The target is an ATP-cone domain-containing protein from the Microgenomates group: MNINVLKKGGSTEPFYKDKITRVITAAGLNPQESGTLSETINQWAQSQQDPIPTNQIRNKVLEELQKINPHVADVFIWYEKSKETASDTGPKDLNP
The starting binder is a nanobody, with both chains numbered sequentially from their first residue: EVQLVESGGGLVQAGGSLRLSCVASGISLSNLILAWYRQPPGNERDWVATIVRDRETYADSVKGRFTVSRDNAKNTLYLQMNSLEPEDTATYYCWDLVRDIWGQGTLVTVSS

In silico complex, binder last:
């Protein structure tokens, strides 16, 4: 089942856990923990009302990161802040 | 328009060293969260290293052998790779996490 994500500008795209995995790994979470966390987010997303606002996904990721590694959570907060001020110039966001 | 261009790849014997460069244009490197990923032939991209603000993190497989650094004056991210092994053979990419922009990649081949 493909749950959709409602982007800040009003568009939607399918939910994918792969970008979550890439971002939190790059933020410093080891790859095994990253896979487990992104699957937790995937399972949580399946229980949400379609479409999921993108900020709810970011909040859930941060909540889970705080439990596992507060230092990585701090990097993720910085990522979120940078995301808020960046123009979207990438070919696809595909979530957070 | 933000662009990332990797360079410095090539053929090297096991035990050797290479330094890769990722030159950013269109934005100042000091405000980027940049990572190195690599894609071995026939495999998925694997995380290698990240630099954010004053923190560097590394995959276990490269820790102690690879060093990431940046030169803000040249708007360039570096990956110094020492004690290269054949398993390090891959196309290396730099990635802007926030904008989800990848460079075109630079091929590193480590021969035994």
């Amino acid at each position: 089942m493909n749950i959709n994500v409602l982007k800040k500008g009003g568009s939607t795209e399918p939910f994918y856990k792969d970008k979550i995995t890439r971002v939190i790994t790059a933020a410093g979470l080891n790859p095994q923990e990253s896979g487990t966390l992104s699957e937790t987010i995937n399972q949580w997303a399946q229980s949400q009302q379609d479409p999921i606002p993108t900020n709810q996904i970011r909040n859930k990721v941060l909540e889970e990161l705080q439990k596992i590694n507060p230092h990585v959570a701090d990097v993720f907060i910085w990522y979120e802040k940078s995301k808020e001020t960046a123009s979207d110039t990438g070919p696809k966001d595909l979530n957070p | 328009e933000v662009q990332l261009v990797e360079s410095g790849g090539g053929l090297v014997q096991a035990g050797g060293s290479l330094r890769l460069s990722c030159v950013a244009s269109g934005i100042s490197l000091s405000n980027l969260i940049l990572a190195w990923y690599r894609q071995p032939p026939g495999n998925e991209r694997d995380w290698v290293a990240t630099i954010v603000r004053d923190r560097e993190t590394y995959a276990d497989s490269v820790k102690g052998r690879f060093t990431v650094s940046r030169d803000n004056a040249k708007n360039t991210l570096y990956l110094q790779m020492n004690s290269l092994e054949p398993e390090d053979t891959a196309t290396y990419y730099c990635w802007d996490l926030v904008r989800d922009i990848w460079g075109q990649g630079t091929l590193v081949t480590v021969s035994s």
No lab measurement stands behind what follows: the structures are computed, and each effect is called from how a structure prediction model rates the interface.

Q: Trial 1 makes Leu97Glu + Ile101Trp in CDR3 of the starting design. What happens?
A: The pair is a far poorer predicted binder, so the starting design remains the working design. Leu97 lies against the target's Ala26 and Tyr79, while Ile101 has no steady contact. The model cannot place the variant reliably, so its new contacts are unknown. A likely reason is that Glu97 brings a charge to a spot where a greasy side chain had been in contact.

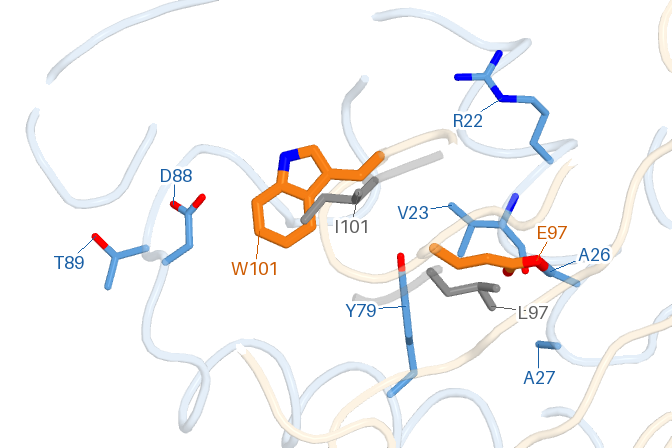
Leu97Glu + Ile101Trp near target residues Arg22, Val23, Ala26 and Tyr79, with the old side chains gray, the new ones orange and the target blue. In every panel, a dashed line is a polar contact in that particular model; the text follows the consensus of the predictions, so the two can differ.

Q: Trial 2 combines Arg53Tyr in CDR2 with Asp100Asn in CDR3. Does the design gain or lose?
A: It loses heavily in the prediction, and the working design stands. Arg53 rests on the target's Trp78; Asp100 touches Lys19 and forms salt bridges with Lys19 and Arg22. No trustworthy pose comes back for the variant. Asn is neutral, so it cannot keep those salt bridges, which probably matters, though Arg53Tyr may share the blame.

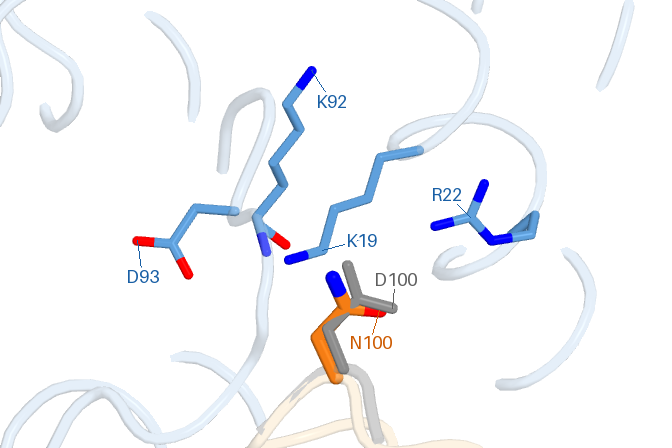
Asp100Asn laid onto the earlier design's pose, near target residues Lys19, Arg22, Lys92 and Asp93.

Q: Trial 3 pairs Arg53Leu in CDR2 with Trp95Tyr in CDR3. What is the effect?
A: This is expected to hurt badly, and nothing is carried forward. Before the change, Arg53 covers the target's Trp78, and Trp95 sits against Arg22 and Val23. The variant's own pose is too uncertain to read. Tyr is aromatic like Trp but smaller, so it may cover less of that surface; the trial cannot separate this from the loss of Arg53.

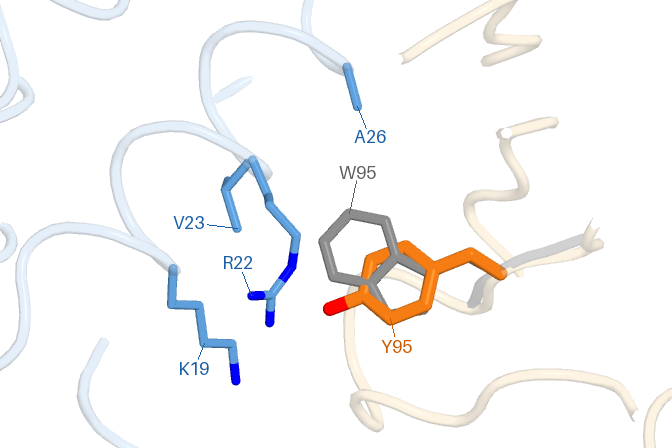
Trp95Tyr laid onto the earlier design's pose, near target residues Lys19, Arg22, Val23 and Ala26.

Q: Trial 4 changes three neighbours in CDR3: Leu97Asp + Val98Leu + Arg99Tyr. How does the trio fare?
A: Far worse than the working design, which is kept. Leu97 contacts Ala26 and Tyr79 on the target. Val98 contacts Tyr79, Ser82 and Lys83, and its backbone hydrogen-bonds to Lys83. Arg99 makes only glancing contact. Again no dependable pose emerges. The acidic Asp97 seems ill suited to a position held by a nonpolar side chain, but the other two substitutions are not cleared.

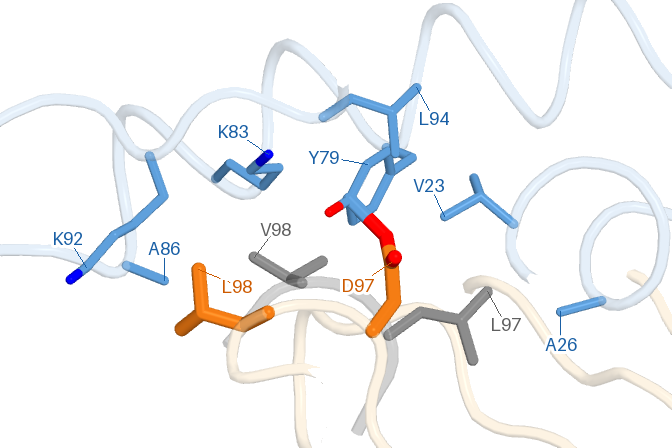
Leu97Asp + Val98Leu near target residues Val23, Ala26, Tyr79 and Lys83.

Q: Trial 5 makes Ala35Lys in CDR1 and Arg99Glu in CDR3. Is this an improvement?
A: No, it is a much poorer predicted binder and is dropped. Neither original residue does much at the interface: Ala35 just grazes the target's Ala26, and Arg99 grazes Ala86, Thr89 and Gly90. The new contacts cannot be read with confidence. One plausible reason is size, since Lys is far larger than Ala and may not fit where Ala35 sits.

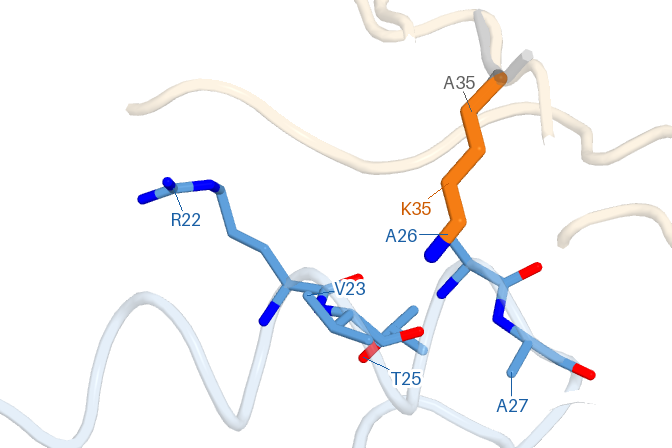
Ala35Lys laid onto the earlier design's pose, near target residues Arg22, Val23, Ala26 and Ala27.

Q: Trial 6 joins Ile33Met in CDR1 with Val52Ala + Thr57His in CDR2. What does the model say?
A: The trio is a better predicted binder and becomes the working design. Ile33 touches the target's Trp78 and Tyr79; Met33 touches both and adds Ala26, Ala27 and Val75. Ala52 keeps Trp78 but gives up Val75, and residue 57 stays on the fringe. The backbone hydrogen bond from Val98 to Lys83 disappears. Met's longer, flexible side chain may account for the wider contact, but the gain belongs to the three together.

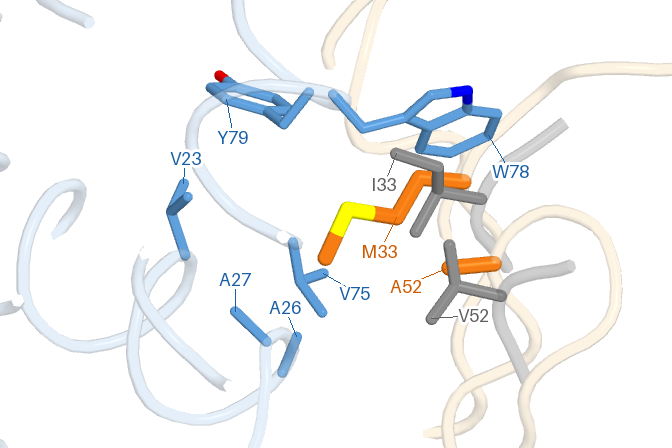
Ile33Met + Val52Ala near target residues Ala26, Val75, Trp78 and Tyr79.

Q: Trial 7 makes Met33Lys in CDR1 and Arg53Leu in CDR2. What follows?
A: A large predicted loss, so Met33 and Arg53 both stay. Met33 has its broad contact with Ala26, Ala27, Val75, Trp78 and Tyr79 of the target, and Arg53 covers Trp78. The variant has no reliable pose. Lys33 would put a positive charge among mostly nonpolar neighbours, a probable handicap, although Arg53Leu is changed at the same time.

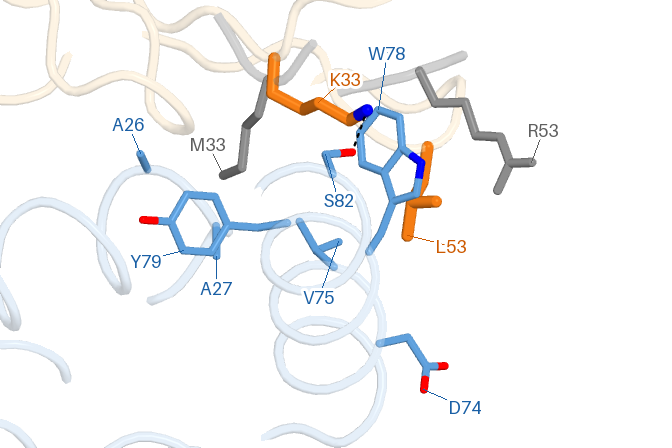
Met33Lys + Arg53Leu near target residues Ala26, Val75, Trp78 and Tyr79.

Q: Trial 8 tries Thr50Met + Arg55Tyr in CDR2 with Trp95Ser in CDR3. Better or worse?
A: Much worse by prediction, and the working design is unchanged. Three contacts are at stake: Thr50 touches the target's Ala26 and hydrogen-bonds to its backbone, Arg55 hydrogen-bonds to His71, and Trp95 lies against Arg22. What replaces them cannot be modelled confidently. Met cannot make Thr's side-chain hydrogen bond, which may be part of the problem, but no single substitution can be blamed.

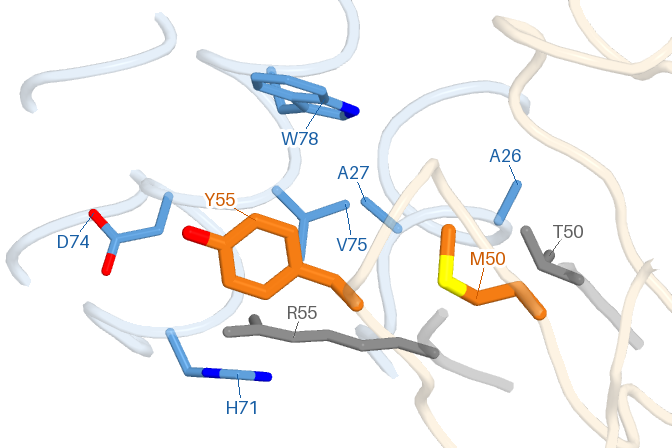
Thr50Met + Arg55Tyr near target residues Ala26, His71, Asp74 and Trp78.

Q: Trial 9 trims two CDR1 side chains, Leu29Val + Leu32Ala. What is the result?
A: The pair is expected to help, and it is carried forward. The contacts do not show why. Residue 29 has no steady contact with the target before or after, Leu32's slight touch on Trp78 vanishes with Ala32, and Met33 lets go of Ala27 and Val75. Any benefit may lie within the nanobody itself, but that is only a guess.

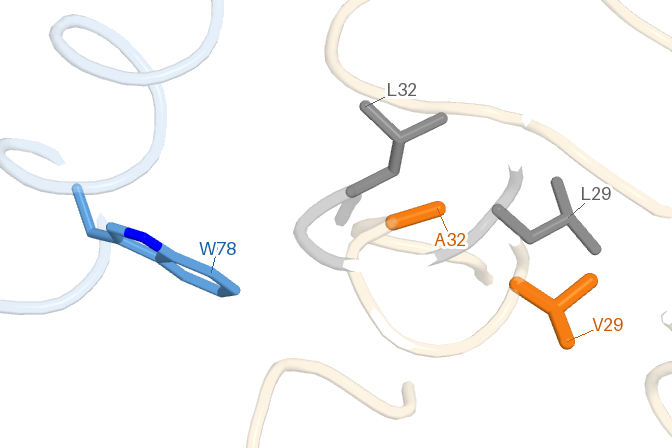
Leu32Ala + Leu29Val near target residue Trp78.

Q: Trial 10 sets Met33Ile in CDR1, Arg53Met in CDR2 and Asp100Tyr in CDR3. How does it compare?
A: It is a far poorer predicted binder, so all three residues are retained. Met33 now contacts the target's Trp78 and Tyr79, Arg53 also contacts Trp78, and Asp100 pairs with Lys19. No firm pose is available for the variant. Tyr100 has no negative charge to offer Lys19, a likely cost, though the trial does not isolate it.

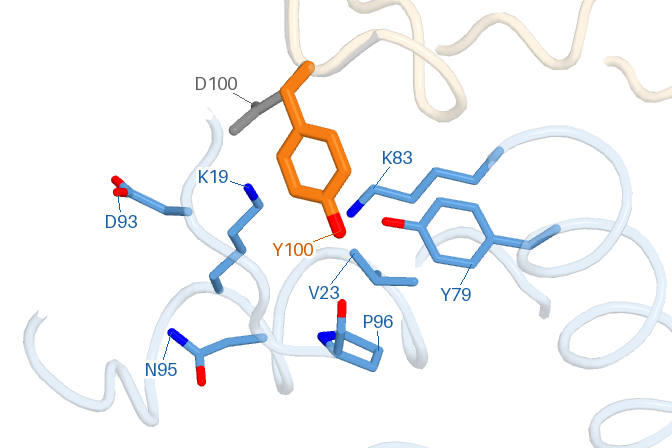
Asp100Tyr laid onto the earlier design's pose, near target residues Lys19, Tyr79, Lys83 and Asp93.

Q: Trial 11 keeps the charges but alters the side chains: Arg55Lys in CDR2 and Asp100Glu in CDR3. Is that tolerated?
A: Not in the prediction, which falls steeply; the working design stays. This time the contacts can be read. Lys55 loses Arg55's light touch on His71 and Val75. Glu100 keeps the salt bridge with the target's Lys19 but not the close contact, and Trp95 comes away from Val23. Glu is longer than Asp, so it may fit less well here, yet these modest changes hardly explain so large a drop.

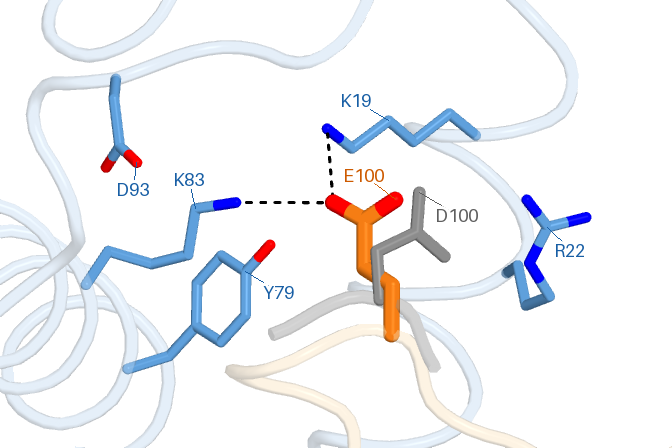
Asp100Glu near target residues Lys19, Arg22, Lys83 and Asp93.

Q: Trial 12 introduces two leucines, Asn31Leu in CDR1 and His57Leu in CDR2. What do they do?
A: Together they make a better predicted binder, and both join the working design. Asn31's faint contact with the target's Trp78 is lost. His57 lies against Gly28, whereas Leu57 lies against Ala27, and Arg55 now reaches Trp78. Nonpolar Leu57 beside nonpolar Ala27 is a sensible match, but Asn31Leu could also contribute.

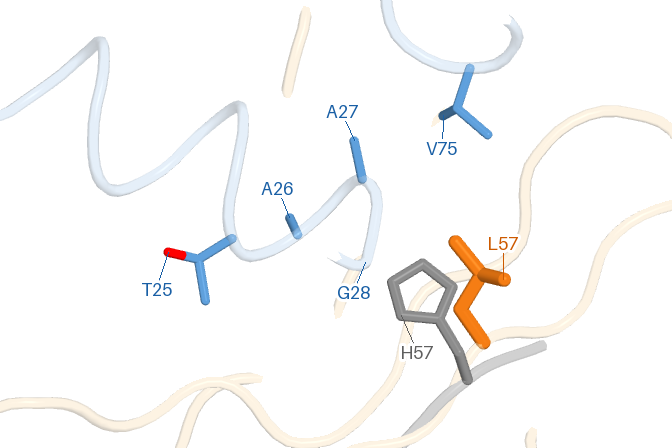
His57Leu near target residues Thr25, Ala26, Ala27 and Gly28.

Q: Trial 13 makes Met33Leu in CDR1 and Ala52Val in CDR2. Does it matter?
A: Yes, it is expected to hurt a great deal, and Met33 and Ala52 are kept. Surprisingly little changes at the interface. Leu33 still contacts the target's Trp78 and Tyr79, and Val52 even adds Val75 to Trp78. Arg55 loses Trp78, while Asp100 moves away from the like-charged Asp93, which should not hurt. The contacts do not account for the size of the fall.

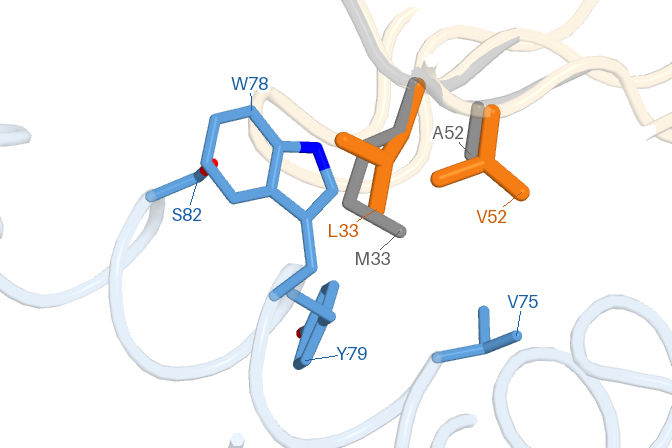
Met33Leu + Ala52Val near target residues Val75, Trp78, Tyr79 and Ser82.

Q: Trial 14 places Arg53Trp + Leu57Gln in CDR2. What is the outcome?
A: A far poorer predicted binder, and neither substitution is kept. Trp53 holds the target's Trp78 and adds Val75, and Gln57 hydrogen-bonds to the backbone of Ala27 and Gly28. Against those gains, Ala52 and Arg55 both lose Trp78, and Trp47 loses Gly28. Trp's bulk may push its neighbours aside, so new contacts at one position need not repay losses around it.

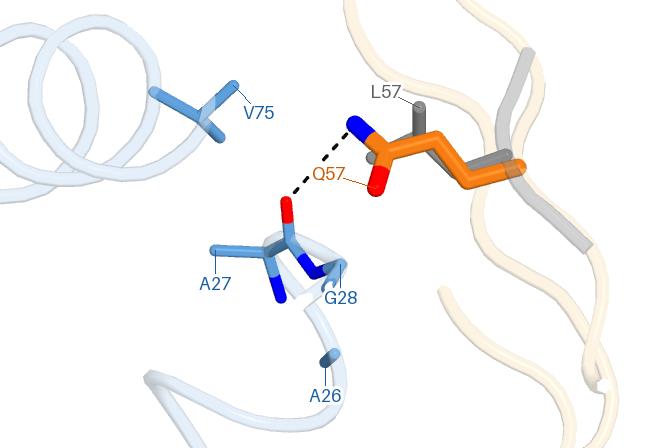
Leu57Gln near target residues Ala26, Ala27, Gly28 and Val75.

Q: Trial 15 rewrites three CDR3 positions: Trp95Lys + Val98Tyr + Asp100Glu. What does the model make of it?
A: It predicts a severe loss, leaving the working design in place. Trp95 contacts Arg22 and Val23 of the target, Val98 contacts Tyr79, Ser82 and Lys83, and Asp100 bridges to Lys19 and Arg22. The variant cannot be placed with confidence. Lys95 would bring a positive charge towards the positive Arg22, a probable clash of like charges, but three changes at once prevent a clear verdict.

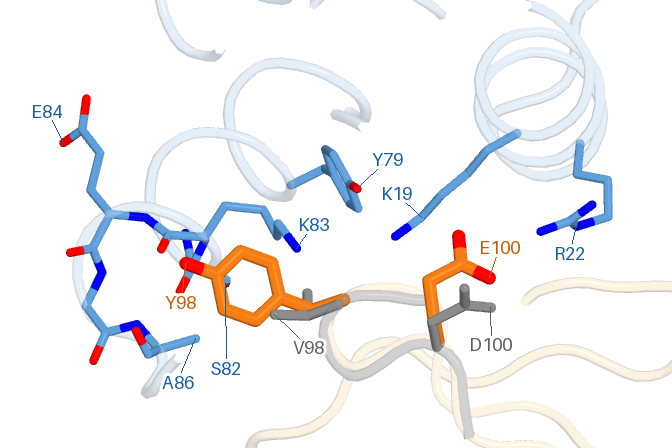
Val98Tyr + Asp100Glu laid onto the earlier design's pose, near target residues Lys19, Arg22, Tyr79 and Lys83.

Q: Trial 16 makes Arg53Asp + Arg55Ser in CDR2 and Asp100Thr in CDR3. How does it do?
A: Very poorly in the prediction, so all three charged residues remain. Arg53 covers Trp78; Arg55 hydrogen-bonds to the backbone of His71, bridges to Asp74 and contacts Val75 and Trp78; Asp100 bridges to Lys19 and Arg22. No usable pose shows what takes their place. Neither Ser55 nor Thr100 carries a charge, so the salt bridges at both ends should be lost.

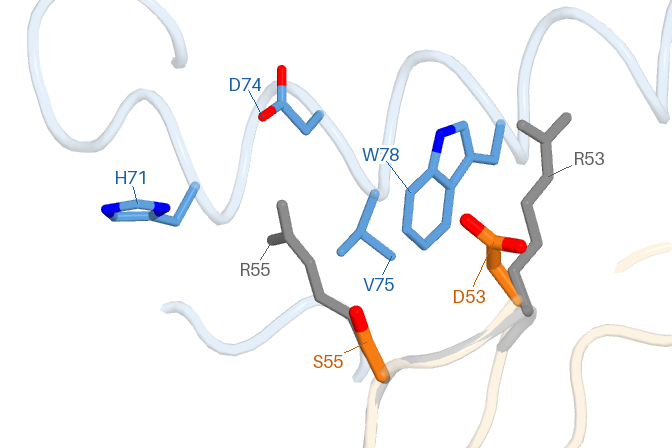
Arg55Ser + Arg53Asp laid onto the earlier design's pose, near target residues His71, Asp74, Val75 and Trp78.

Q: Trial 17 enlarges or reshapes three side chains: Arg53Trp in CDR2 and Leu97Met + Val98Phe in CDR3. Does the added surface pay?
A: No, the trio is a much poorer predicted binder and is set aside. Met97 adds Val23 and a backbone hydrogen bond to the target's Tyr79, and Phe98 adds Trp78. But residue 98 loses its backbone hydrogen bond to Lys83, and Arg55 loses both its hydrogen bond to His71 and its salt bridge with Asp74. The larger side chains may shift the loops enough to cost these polar links.

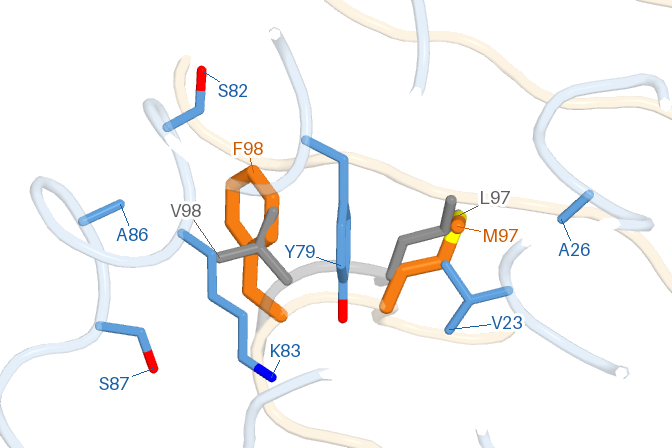
Val98Phe + Leu97Met near target residues Val23, Ala26, Tyr79 and Lys83.

Q: Trial 18 combines Leu57Ile in CDR2 with Asp100Trp in CDR3. What changes?
A: The prediction drops sharply, and the working design survives. Ile57 keeps Ala27 and adds Val75. Trp100 touches Lys19, Arg22, Val23 and Pro91 of the target, yet being neutral it forfeits both salt bridges. Trp95 also loses Val23, and Val98 its backbone hydrogen bond to Lys83. The lost charge is the likeliest culprit, though Leu57Ile is not ruled out.

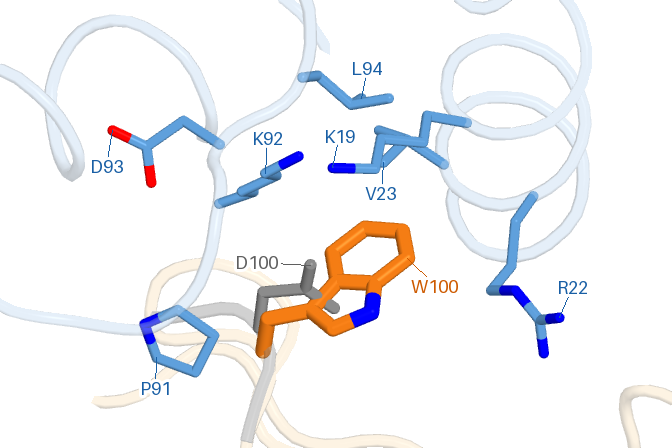
Asp100Trp near target residues Lys19, Arg22, Val23 and Pro91.

Q: Trial 19 makes Arg53Lys + Arg55Ser in CDR2. What is the verdict?
A: The pair is a poorer predicted binder, plainly but not drastically, and is not adopted. Lys53 keeps its place on the target's Trp78. Ser55 has no steady contact, so the links to His71, Asp74, Val75 and Trp78 all go. Leu57 gains Val75, and Leu97 swaps Ala26 for Val23. Ser is short and uncharged, which probably explains much of the loss.

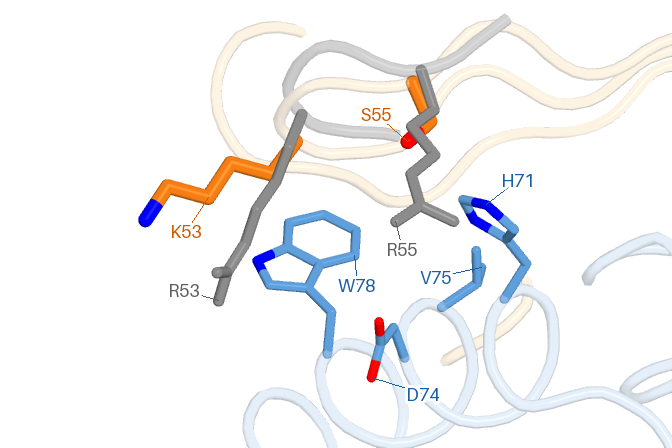
Arg55Ser + Arg53Lys near target residues His71, Asp74, Val75 and Trp78.

Q: Which design ends up best?
A: The working design from trial 12, which carries Leu29Val, Asn31Leu, Leu32Ala, Ile33Met, Val52Ala and Thr57Leu relative to the start. It is a far better predicted binder than the starting design, and its modelled interface is confident: EVQLVESGGGLVQAGGSLRLSCVASGISVSLAMLAWYRQPPGNERDWVATIARDRELYADSVKGRFTVSRDNAKNTLYLQMNSLEPEDTATYYCWDLVRDIWGQGTLVTVSS

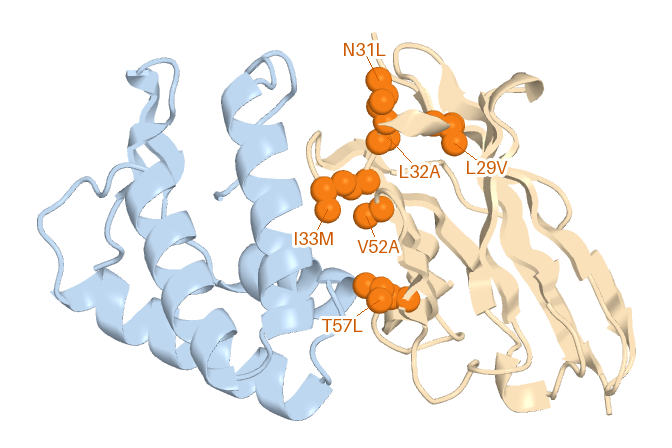
The whole final complex, with the target pale blue, the binder pale orange and the side chains that differ from the start shown as orange spheres.

Q: What does this target want from a binder?
A: Every trial changed at least two residues, so these are leanings in the predictions, not proofs.

At the CDR3 end, they favor Asp100 facing Lys19 and Arg22. Neutral replacements all come with large losses, and so does Glu, so charge alone does not seem to be enough. Beside it, Trp95 suits Arg22 and Val23; Tyr, Ser and Lys all appear in failed combinations. Leu97 and Val98 are best left nonpolar and modest in size, against Ala26, Tyr79 and the neighbouring helix. Acidic residues at 97 and larger ones at 98 fare badly.

In CDR2, Arg55 is favored for reaching His71 and Asp74, and Arg53 for covering Trp78. Lys53 keeps that contact, but was tried only alongside the loss of Arg55. Thr50, with its hydrogen bond to Ala26, is also worth keeping. A small Ala52 and a nonpolar Leu57 belong to the best design, while Val52, Gln57 and Ile57 sit in losing sets.

In CDR1, Met33 is favored over Lys, Ile and Leu. The gains that came with changes at 29, 31 and 32 remain unexplained by contacts.

Above all, avoid trading the charged links for extra bulk: several variants gain contacts and are still expected to bind less well.